# Nanobody mutations against an Umbelopsis 4'-phosphopantetheinyl transferase domain

The target is a 4'-phosphopantetheinyl transferase domain-containing protein from Umbelopsis.

Target sequence: MLLGIGVDIVHLPRIAKILTRRQNNCHLLCRRILSSKEQADFQARFPNAVKSNHTEADPNVVRFLATCWSIKEAMYKAMYPERKLTWKEVTVDRIAGGKPRAILAGQDKSIHTHISVSHDGDYAVAYAVIEKL

Starting nanobody, numbered sequentially along the chain: QVQLQESGGGLVQAGGSLRLSCAASGSISDGSIMGWYRQAPGKLRELVAAIVEEDFPLYADSVKGRFTISRDNAKNTVYLQMNSLKAEDTAVYYCNAYQLELGGLGDYWGQGTQVTVSS

The two are predicted to dock like this:
């Protein structure tokens, strides 16, 4: 049974602006919007990202966070209003071959999520389809 | 709706101290990023300090070691202790709450409180 579908578009400069709006804001943002597993993955991939000496946001960090952001927003829209997801209930991961997947916190194994992400220029778009088998 | 109310501003001599308070009303989450910004006449608003949760502060370089931000989530209040004040600290100080929730962002500002440091 289809539970919902959601789509979200993120303008990468908006994420870059959030990262640079407050000095060292990358760490604050990551702590707020990423699950524990995603924070570990972020730190492993970008070990120096939490320190920025008045430089512009790293484009790779912006892309990583924009991708996570858009997936989680798409998931939220797919479940709203029956379930109001939080940032940490969703973990974005990649399977072999680099395909993104979203893991929803909980033990209901009948819930299946399907994610697709695309990038073009300064935009990322994420689609989420959520079904219950 | 979130409303922010600053208090504690005023006139103080250089080298003196002030403590600003900002009380939040409405449904503001403990996970929001709260902070203080300041704006002097003819200048852009700049970050002074921000805090997420009760123990993860961040400071502008110009105030490190002199200012301390703290937060009491039970009272929905953020504080700015300002020590060793200088004339350059004269500005209107604004409280900010930045809620990052799925499905929406909230960016809330207080009306500001004047801090004037006389030499």
């Amino acid at each position: 049974m289809l539970l919902g579908i959601g789509v979200d578009i993120v303008h990468l400069p908006r994420i870059a602006k959030i990262l640079t709006r407050r000095q060292n804001n990358c760490h604050l943002l990551c702590r707020r919007i990423l699950s524990s597993k995603e924070q570990a993955d972020f730190q492993a991939r970008f070990p120096n990202a939490v320190k920025s000496n008045h430089t512009e946001a790293d484009p790779n960090v912006v892309r990583f966070l924009a991708t996570c952001w858009s997936i989680k927003e798409a998931m939220y829209k797919a479940m709203y209003p029956e379930r109001k997801l939080t940032w940490k209930e969703v973990t974005v991961d990649r399977i072999a071959g680099g395909k993104p997947r979203a893991i929803l916190a909980g033990q209901d194994k009948s819930i299946h999520t399907h994610i697709s992400v695309s990038h073009d220029g300064d935009y990322a778009v994420a689609y989420a389809v959520i079904e219950k088998l | 709706q979130v409303q922010l109310q600053e208090s504690g501003g005023g006139l103080v001599q250089a080298g003196g101290s002030l403590r600003l308070s900002c009380a939040a009303s409405g449904s503001i989450s403990d996970g929001s990023i709260m902070g203080w910004y300041r704006q002097a006449p003819g200048k852009l608003r700049e970050l002074v300090a921000a805090i997420v949760e009760e123990d993860f502060p961040l400071y502008a370089d110009s105030v490190k070691g002199r200012f301390t931000i703290s937060r009491d989530n039970a009272k929905n209040t953020v504080y700015l202790q300002m020590n060793s004040l200088k004339a350059e600290d004269t500005a209107v100080y604004y409280c900010n709450a930045y809620q990052l929730e799925l499905g929406g962002l909230g960016d809330y500002w207080g009306q500001g409180t004047q801090v004037t440091v006389s030499s």

All structures and changes in binding here come from prediction, not measurement.

## Trial 1: Y59→S, D107→W

The binder trades a CDR2 ring for serine and a CDR3 acid for tryptophan. The starting design has no reliable placement on the target, so neither old residue has assignable contacts. The pair ranks worse. Placement stays uncertain, leaving no structural explanation, and the start remains the incumbent.

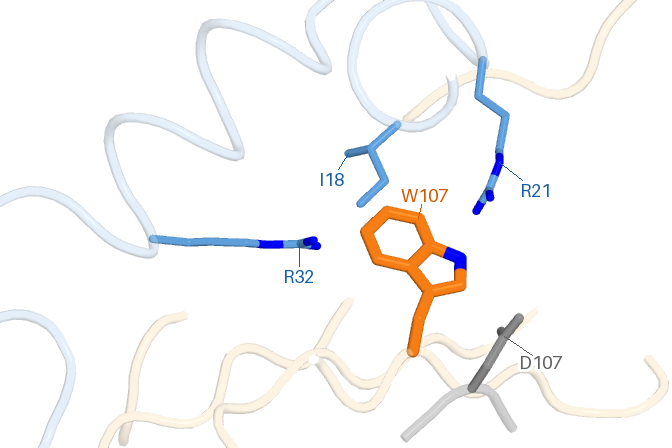
D107→W near target I18, R21 and R32, with the old side chain gray, the new one orange and target residues blue. In every panel, a dashed line is a polar contact in that particular model; some don't hold up in repeat predictions, and the text doesn't count them.

## Trial 2: G103→W, G104→H

Adjacent CDR3 glycines, their partners unknown, both receive rings. This is predicted to diminish binding. The variant also lacks a dependable pose; lost loop flexibility is a possible cause.

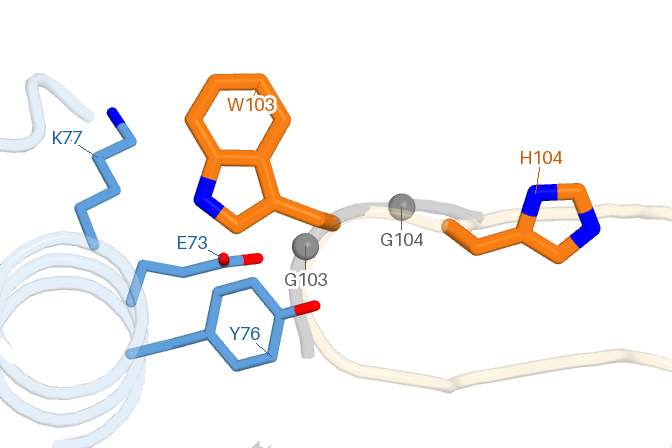
G103→W and G104→H with target E73, Y76 and K77.

## Trial 3: G31→P

Proline restricts the backbone at a CDR1 glycine with no established contacts. The variant ranks worse than the incumbent. Its position on the target is unresolved, so contacts cannot say why.

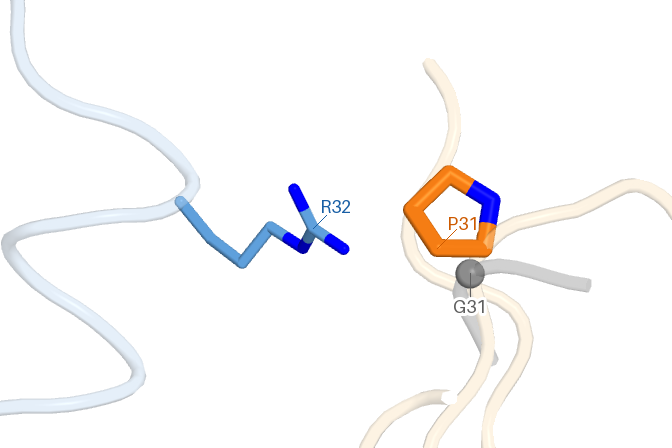
G31→P beside target R32, with the old binder laid onto the new pose.

## Trial 4: L58→V

A CDR2 leucine, also without known partners, shortens to valine. The mutation is predicted to boost binding and is kept. A credible pose emerges, with V58 against target N24 and L28. The compact, branched side chain may fit beside this helix more easily than leucine.

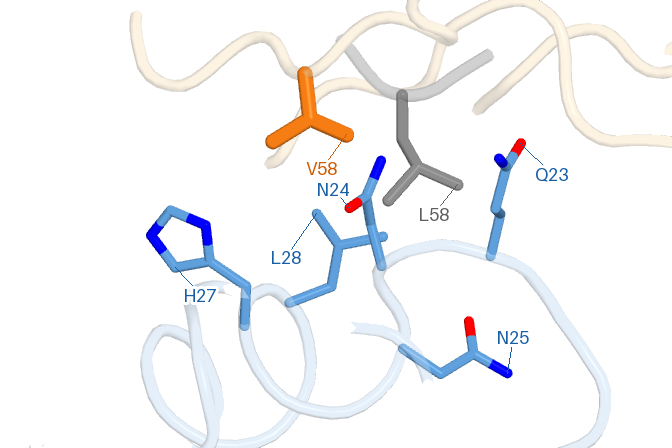
L58→V among target Q23, N24, N25, H27 and L28.

## Trial 5: F56→Y, Y98→N, L102→I, D107→S

In CDR2, F56 rests on target H27 and R31. In CDR3, Y98 grazes target I18 and R22, L102 nestles among target K72, E73, Y76, L85, T86 and W87, and D107 forms salt bridges with target R21 and R22. Together the mutations rank worse and are dropped. The pose becomes uncertain. Removing the acid or reshaping the leucine could be responsible, but neither is isolated.

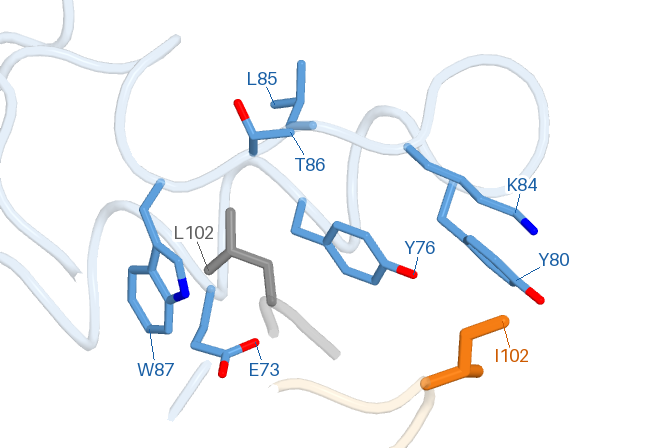
L102→I near target E73, Y76, L85 and W87, with the variant laid onto the earlier pose.

## Trial 6: L105→M

CDR3 L105, which only brushes target R14, becomes methionine. Ranking better, this variant becomes the incumbent. M105 lies against target W69, while binder W109 loses its packing with target R22. The longer, unbranched chain probably reaches the indole ring more readily.

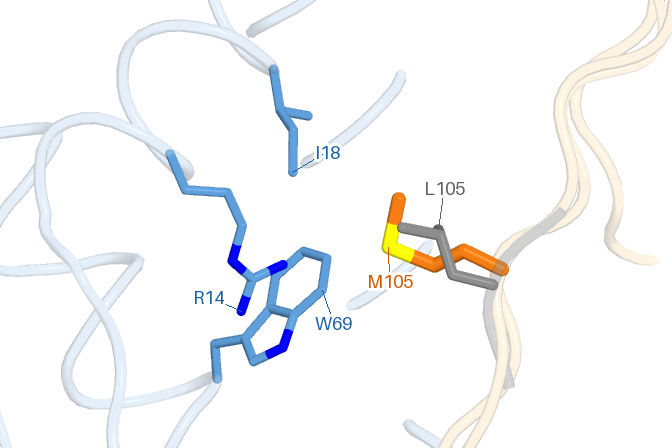
L105→M with target R14, I18 and W69.

## Trial 7: F56→D, Y98→L

The binder gives up two aromatics: F56, against target H27 and R31, and Y98, now against target R21. The combination is predicted to boost binding and carries forward.

In a shifted pose, L98 meets target I18, and D56 has no stable partner. Framework Y37 and L47 settle against target R21 and R22 respectively, and binder E54 pairs with target R32. Binder A50 leaves target L28, while binder V52 and E53 leave target R31. Extra negative charge may suit this arginine-rich surface, though neither mutation can be credited separately.

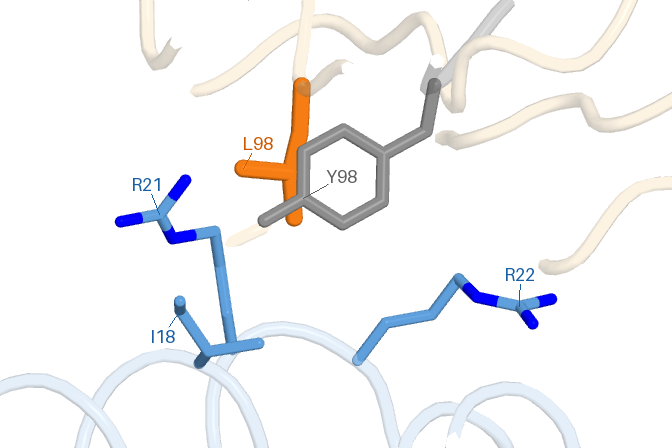
Y98→L beside target I18, R21 and R22.

## Trial 8: G31→T, L100→E, L102→Y, D107→H

CDR1 G31 makes a backbone hydrogen bond to target R32. In CDR3, L100 touches target L29 and makes a backbone hydrogen bond to target W87, L102 occupies the patch around target Y76 and W87, and D107 pairs with target R21. This set ranks far worse, and no trustworthy pose remains. A charge at a nonpolar contact, crowding at 102 and a lost salt bridge are all plausible causes.

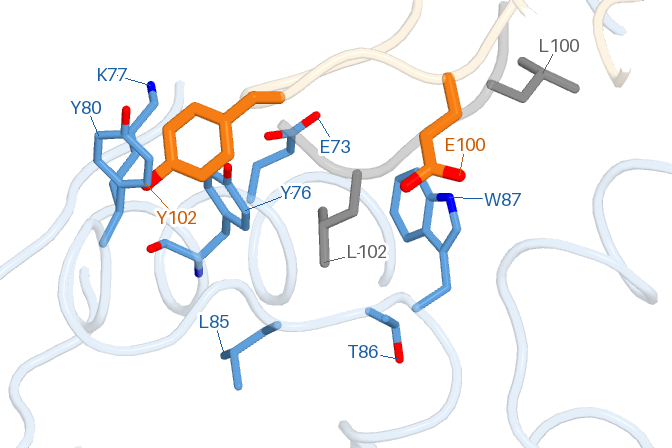
L102→Y and L100→E near target E73, Y76, L85 and W87, with the variant laid onto the earlier pose.

## Trial 9: G31→E, V52→L, P57→A, Q99→E

Binder G31 has its backbone bond to target R32, and CDR2 V52 skims target R22, L28 and R32. CDR2 P57 and CDR3 Q99 make no lasting contact. The variant ranks better, and all four mutations enter the incumbent.

The pose moves again. E31 keeps the backbone bond and adds packing and a salt bridge with target R32; L52 leans on target R31 and R32. A57 and E99 remain unengaged. Binder D56 now bonds with target H27 and R31, and binder V58 meets target L28, while binder E54 and L98 lose target R32 and I18 respectively. Fuller engagement of the arginines, through both their charged tips and aliphatic stems, may explain the joint gain.

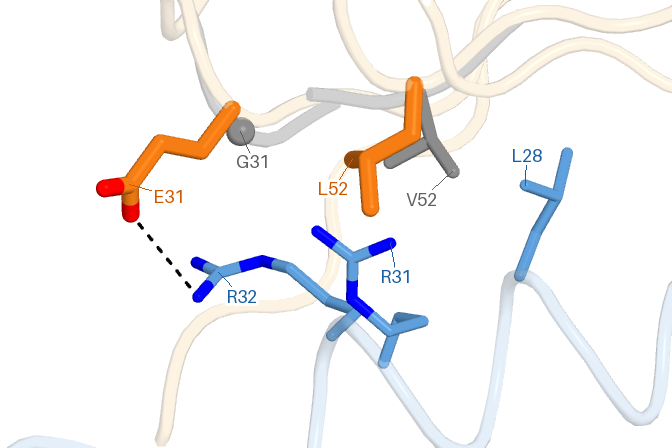
V52→L and G31→E with target L28, R31 and R32, the old binder laid onto the new pose.

## Trial 10: L102→K

Lysine replaces the CDR3 leucine seated among target K72, E73, Y76, L85, T86 and W87. This single mutation is predicted to diminish binding sharply. K102 retains only target E73 and Y76. As the binder shifts, its E31, I33 and Y37 find target W87, R32 and N25 respectively, but the E31 salt bridge and the framework packing against target R21 and R22 disappear. The patch seems to need leucine's nonpolar shape, despite the nearby acid.

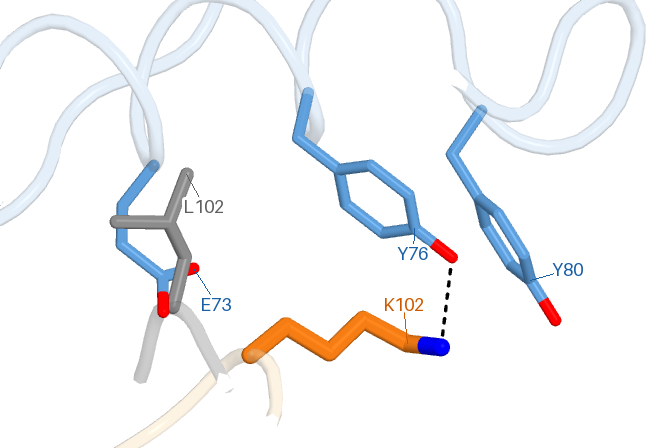
L102→K near target E73, Y76 and Y80, with the old binder laid onto the new pose.

## Trial 11: L52→Y, G104→S

CDR2 L52 lies along target R31 and R32, while CDR3 G104 has no consistent partner. The pair ranks better and is retained. Y52 holds both arginines and extends to target L28; S104 stays free of the target. Binder D56 adds packing with target H27, and the binder's Y59 backbone and D61 hydrogen-bond to target N53. The broad ring plausibly covers more of the helix, although an effect of serine on its loop cannot be excluded.

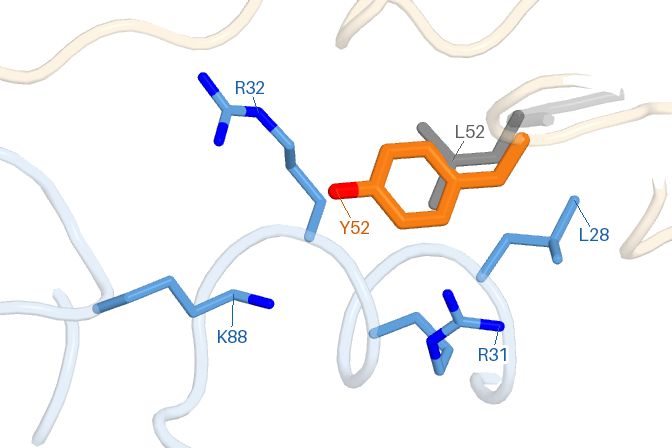
L52→Y with target L28, R31, R32 and K88.

## Trial 12: S32→A, E54→T

CDR1 S32 loses its hydroxyl and CDR2 E54 its charge; neither touches the target persistently. The result ranks far worse. The new residues make no stable contacts either. Elsewhere, binder Y37 bonds to target R22 and binder E53 engages target R32, but binder E31, I33 and Y52 lose packing with target R32, L28 and R31 respectively. The cost appears indirect and cannot be assigned from this pair.

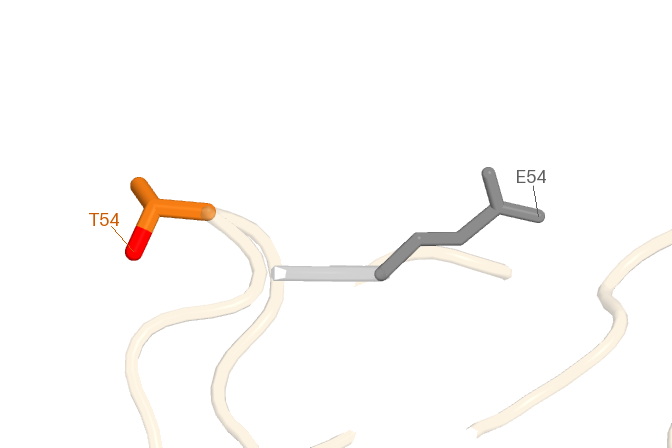
E54→T, with the old binder laid onto the new pose and no target residue close enough to draw.

## Trial 13: E54→T

Binder E54, unpartnered in the incumbent, now changes alone. Threonine is predicted to diminish binding greatly, and the pose is no longer reliable. This mutation thus suffices for a large loss, which direct contacts do not explain. Glutamate may provide longer-range attraction to the basic surface, or threonine may distort CDR2.

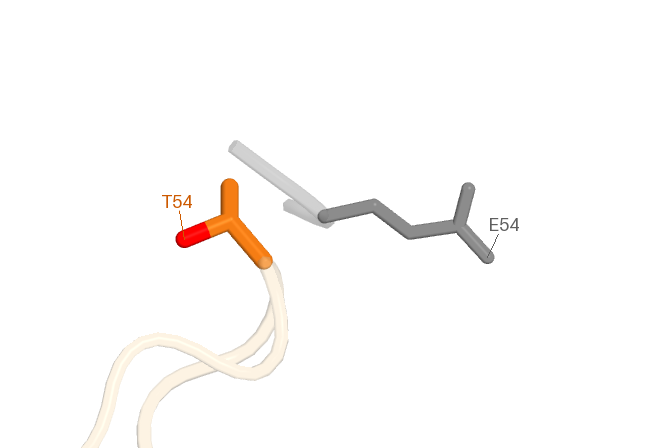
E54→T, with no target residue near enough to show.

## Trial 14: I51→K, E101→P

CDR2 I51 lightly contacts target L28, and CDR3 E101 forms a salt bridge with target R32. Mutating both ranks far worse, leaving the binder without a clear placement. Proline removes the acid and constrains the backbone between binder L100 and L102, while lysine may disturb local hydrophobic packing. Either could account for the loss.

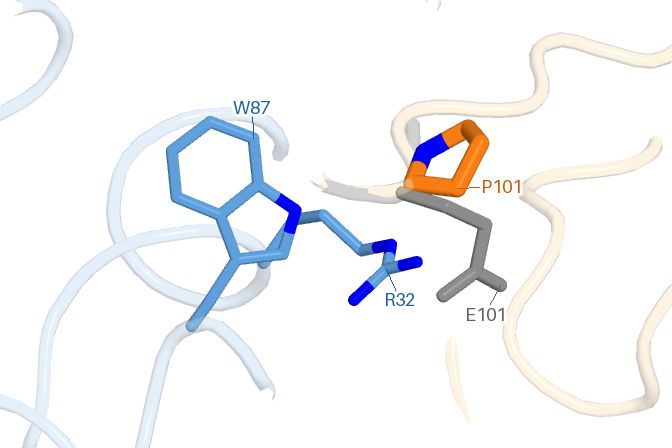
E101→P beside target R32 and W87.

## Trial 15: S32→A

Binder S32, with no regular target partner, becomes alanine on its own. Predicted binding is essentially unchanged, and the incumbent keeps serine. A32 is likewise unengaged, so the hydroxyl seems dispensable. This supports E54→T as the main cause of the loss in trial 12.

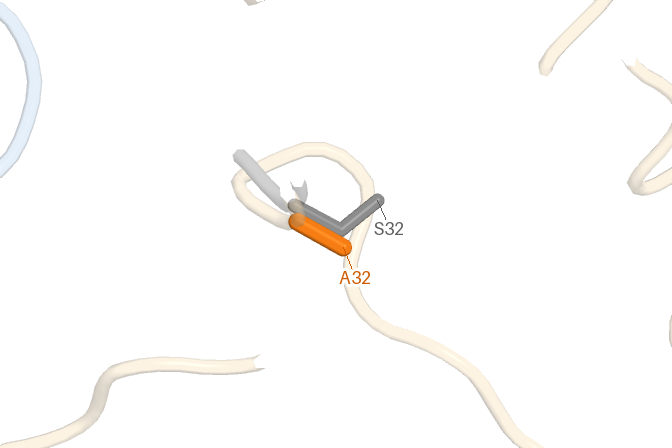
S32→A, with no target residue within drawing range.

## Trial 16: A50→R, L100→A, L102→H, D107→W

CDR2 A50 just reaches target L28. Binder L100 has packing and backbone bonds spanning target R32, W69 and W87; binder L102 fills its usual patch, and binder D107 pairs with target R21. These mutations are predicted to diminish binding severely. No convincing pose survives. Stripping several CDR3 anchors while adding positive charge near a basic surface probably contributes, but the shares are unknown.

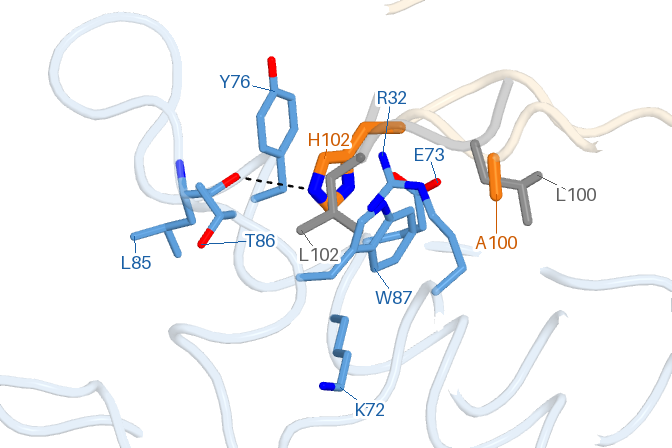
L102→H and L100→A among target R32, K72, E73, Y76, L85, T86 and W87.

## Trial 17: I33→L

CDR1 I33, resting against target L28, becomes its isomer leucine. The variant ranks far worse, so the incumbent stands. L33 touches target R22 as well as L28, and binder L98 and M105 gain target I18 and W87 respectively. However, binder Y52 loses target R32, and binder D56 loses its bond and packing with target H27. Moving the branch point may unseat CDR2 contacts that matter more than those gained.

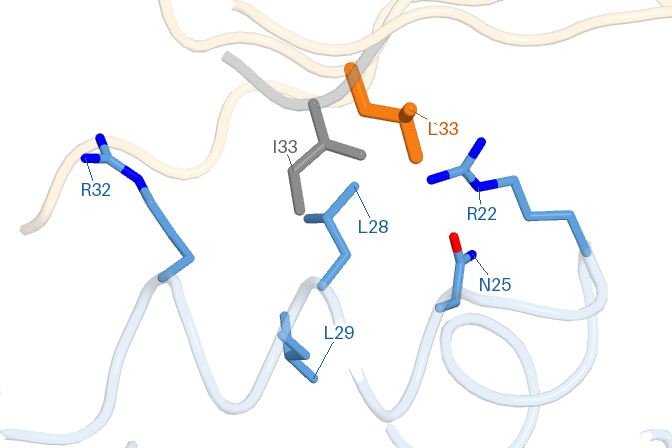
I33→L with target R22, N25, L28, L29 and R32.

## The final design

The best design comes from trial 11 and ranks far better than the start, with a confidently predicted interface. It carries G31→E, V52→Y, F56→D, P57→A, L58→V, Y98→L, Q99→E, G104→S and L105→M.

Final sequence: QVQLQESGGGLVQAGGSLRLSCAASGSISDESIMGWYRQAPGKLRELVAAIYEEDDAVYADSVKGRFTISRDNAKNTVYLQMNSLKAEDTAVYYCNALELELGSMGDYWGQGTQVTVSS

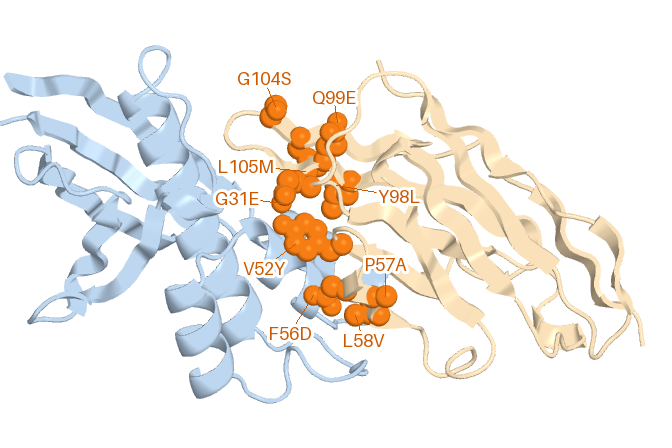
The final complex, with the target pale blue, the binder pale orange and side chains that differ from the start as orange spheres.

## What this target wants

The predictions favor acids facing the target's arginines: binder E31 and E101 at target R32, binder E53 and D56 at target R31, and binder D107 at target R21. Packing accompanies these charges. The binder's aromatic Y52 and β-branched I33 and V58 gather around target L28, and framework Y37 and L47 cover target R21 and R22. Binder Y59 and D61 add hydrogen bonds to target N53.

In CDR3, the predictions favor leucine at 100, against target R32 and W69, and especially at 102, beside target Y76 and W87. Methionine is preferred to leucine at 105, though it is not among the final interface contacts.

The clearest binder mutations to avoid are L102→K, E54→T and I33→L, each predicted to diminish binding greatly on its own. Combinations that remove binder E101 or D107 also rank worse, though those effects are not isolated. Overall, the modelled interface favors an acidic binder with closely fitted nonpolar side chains, and keeps a preference for glutamate at 54 even without a direct contact.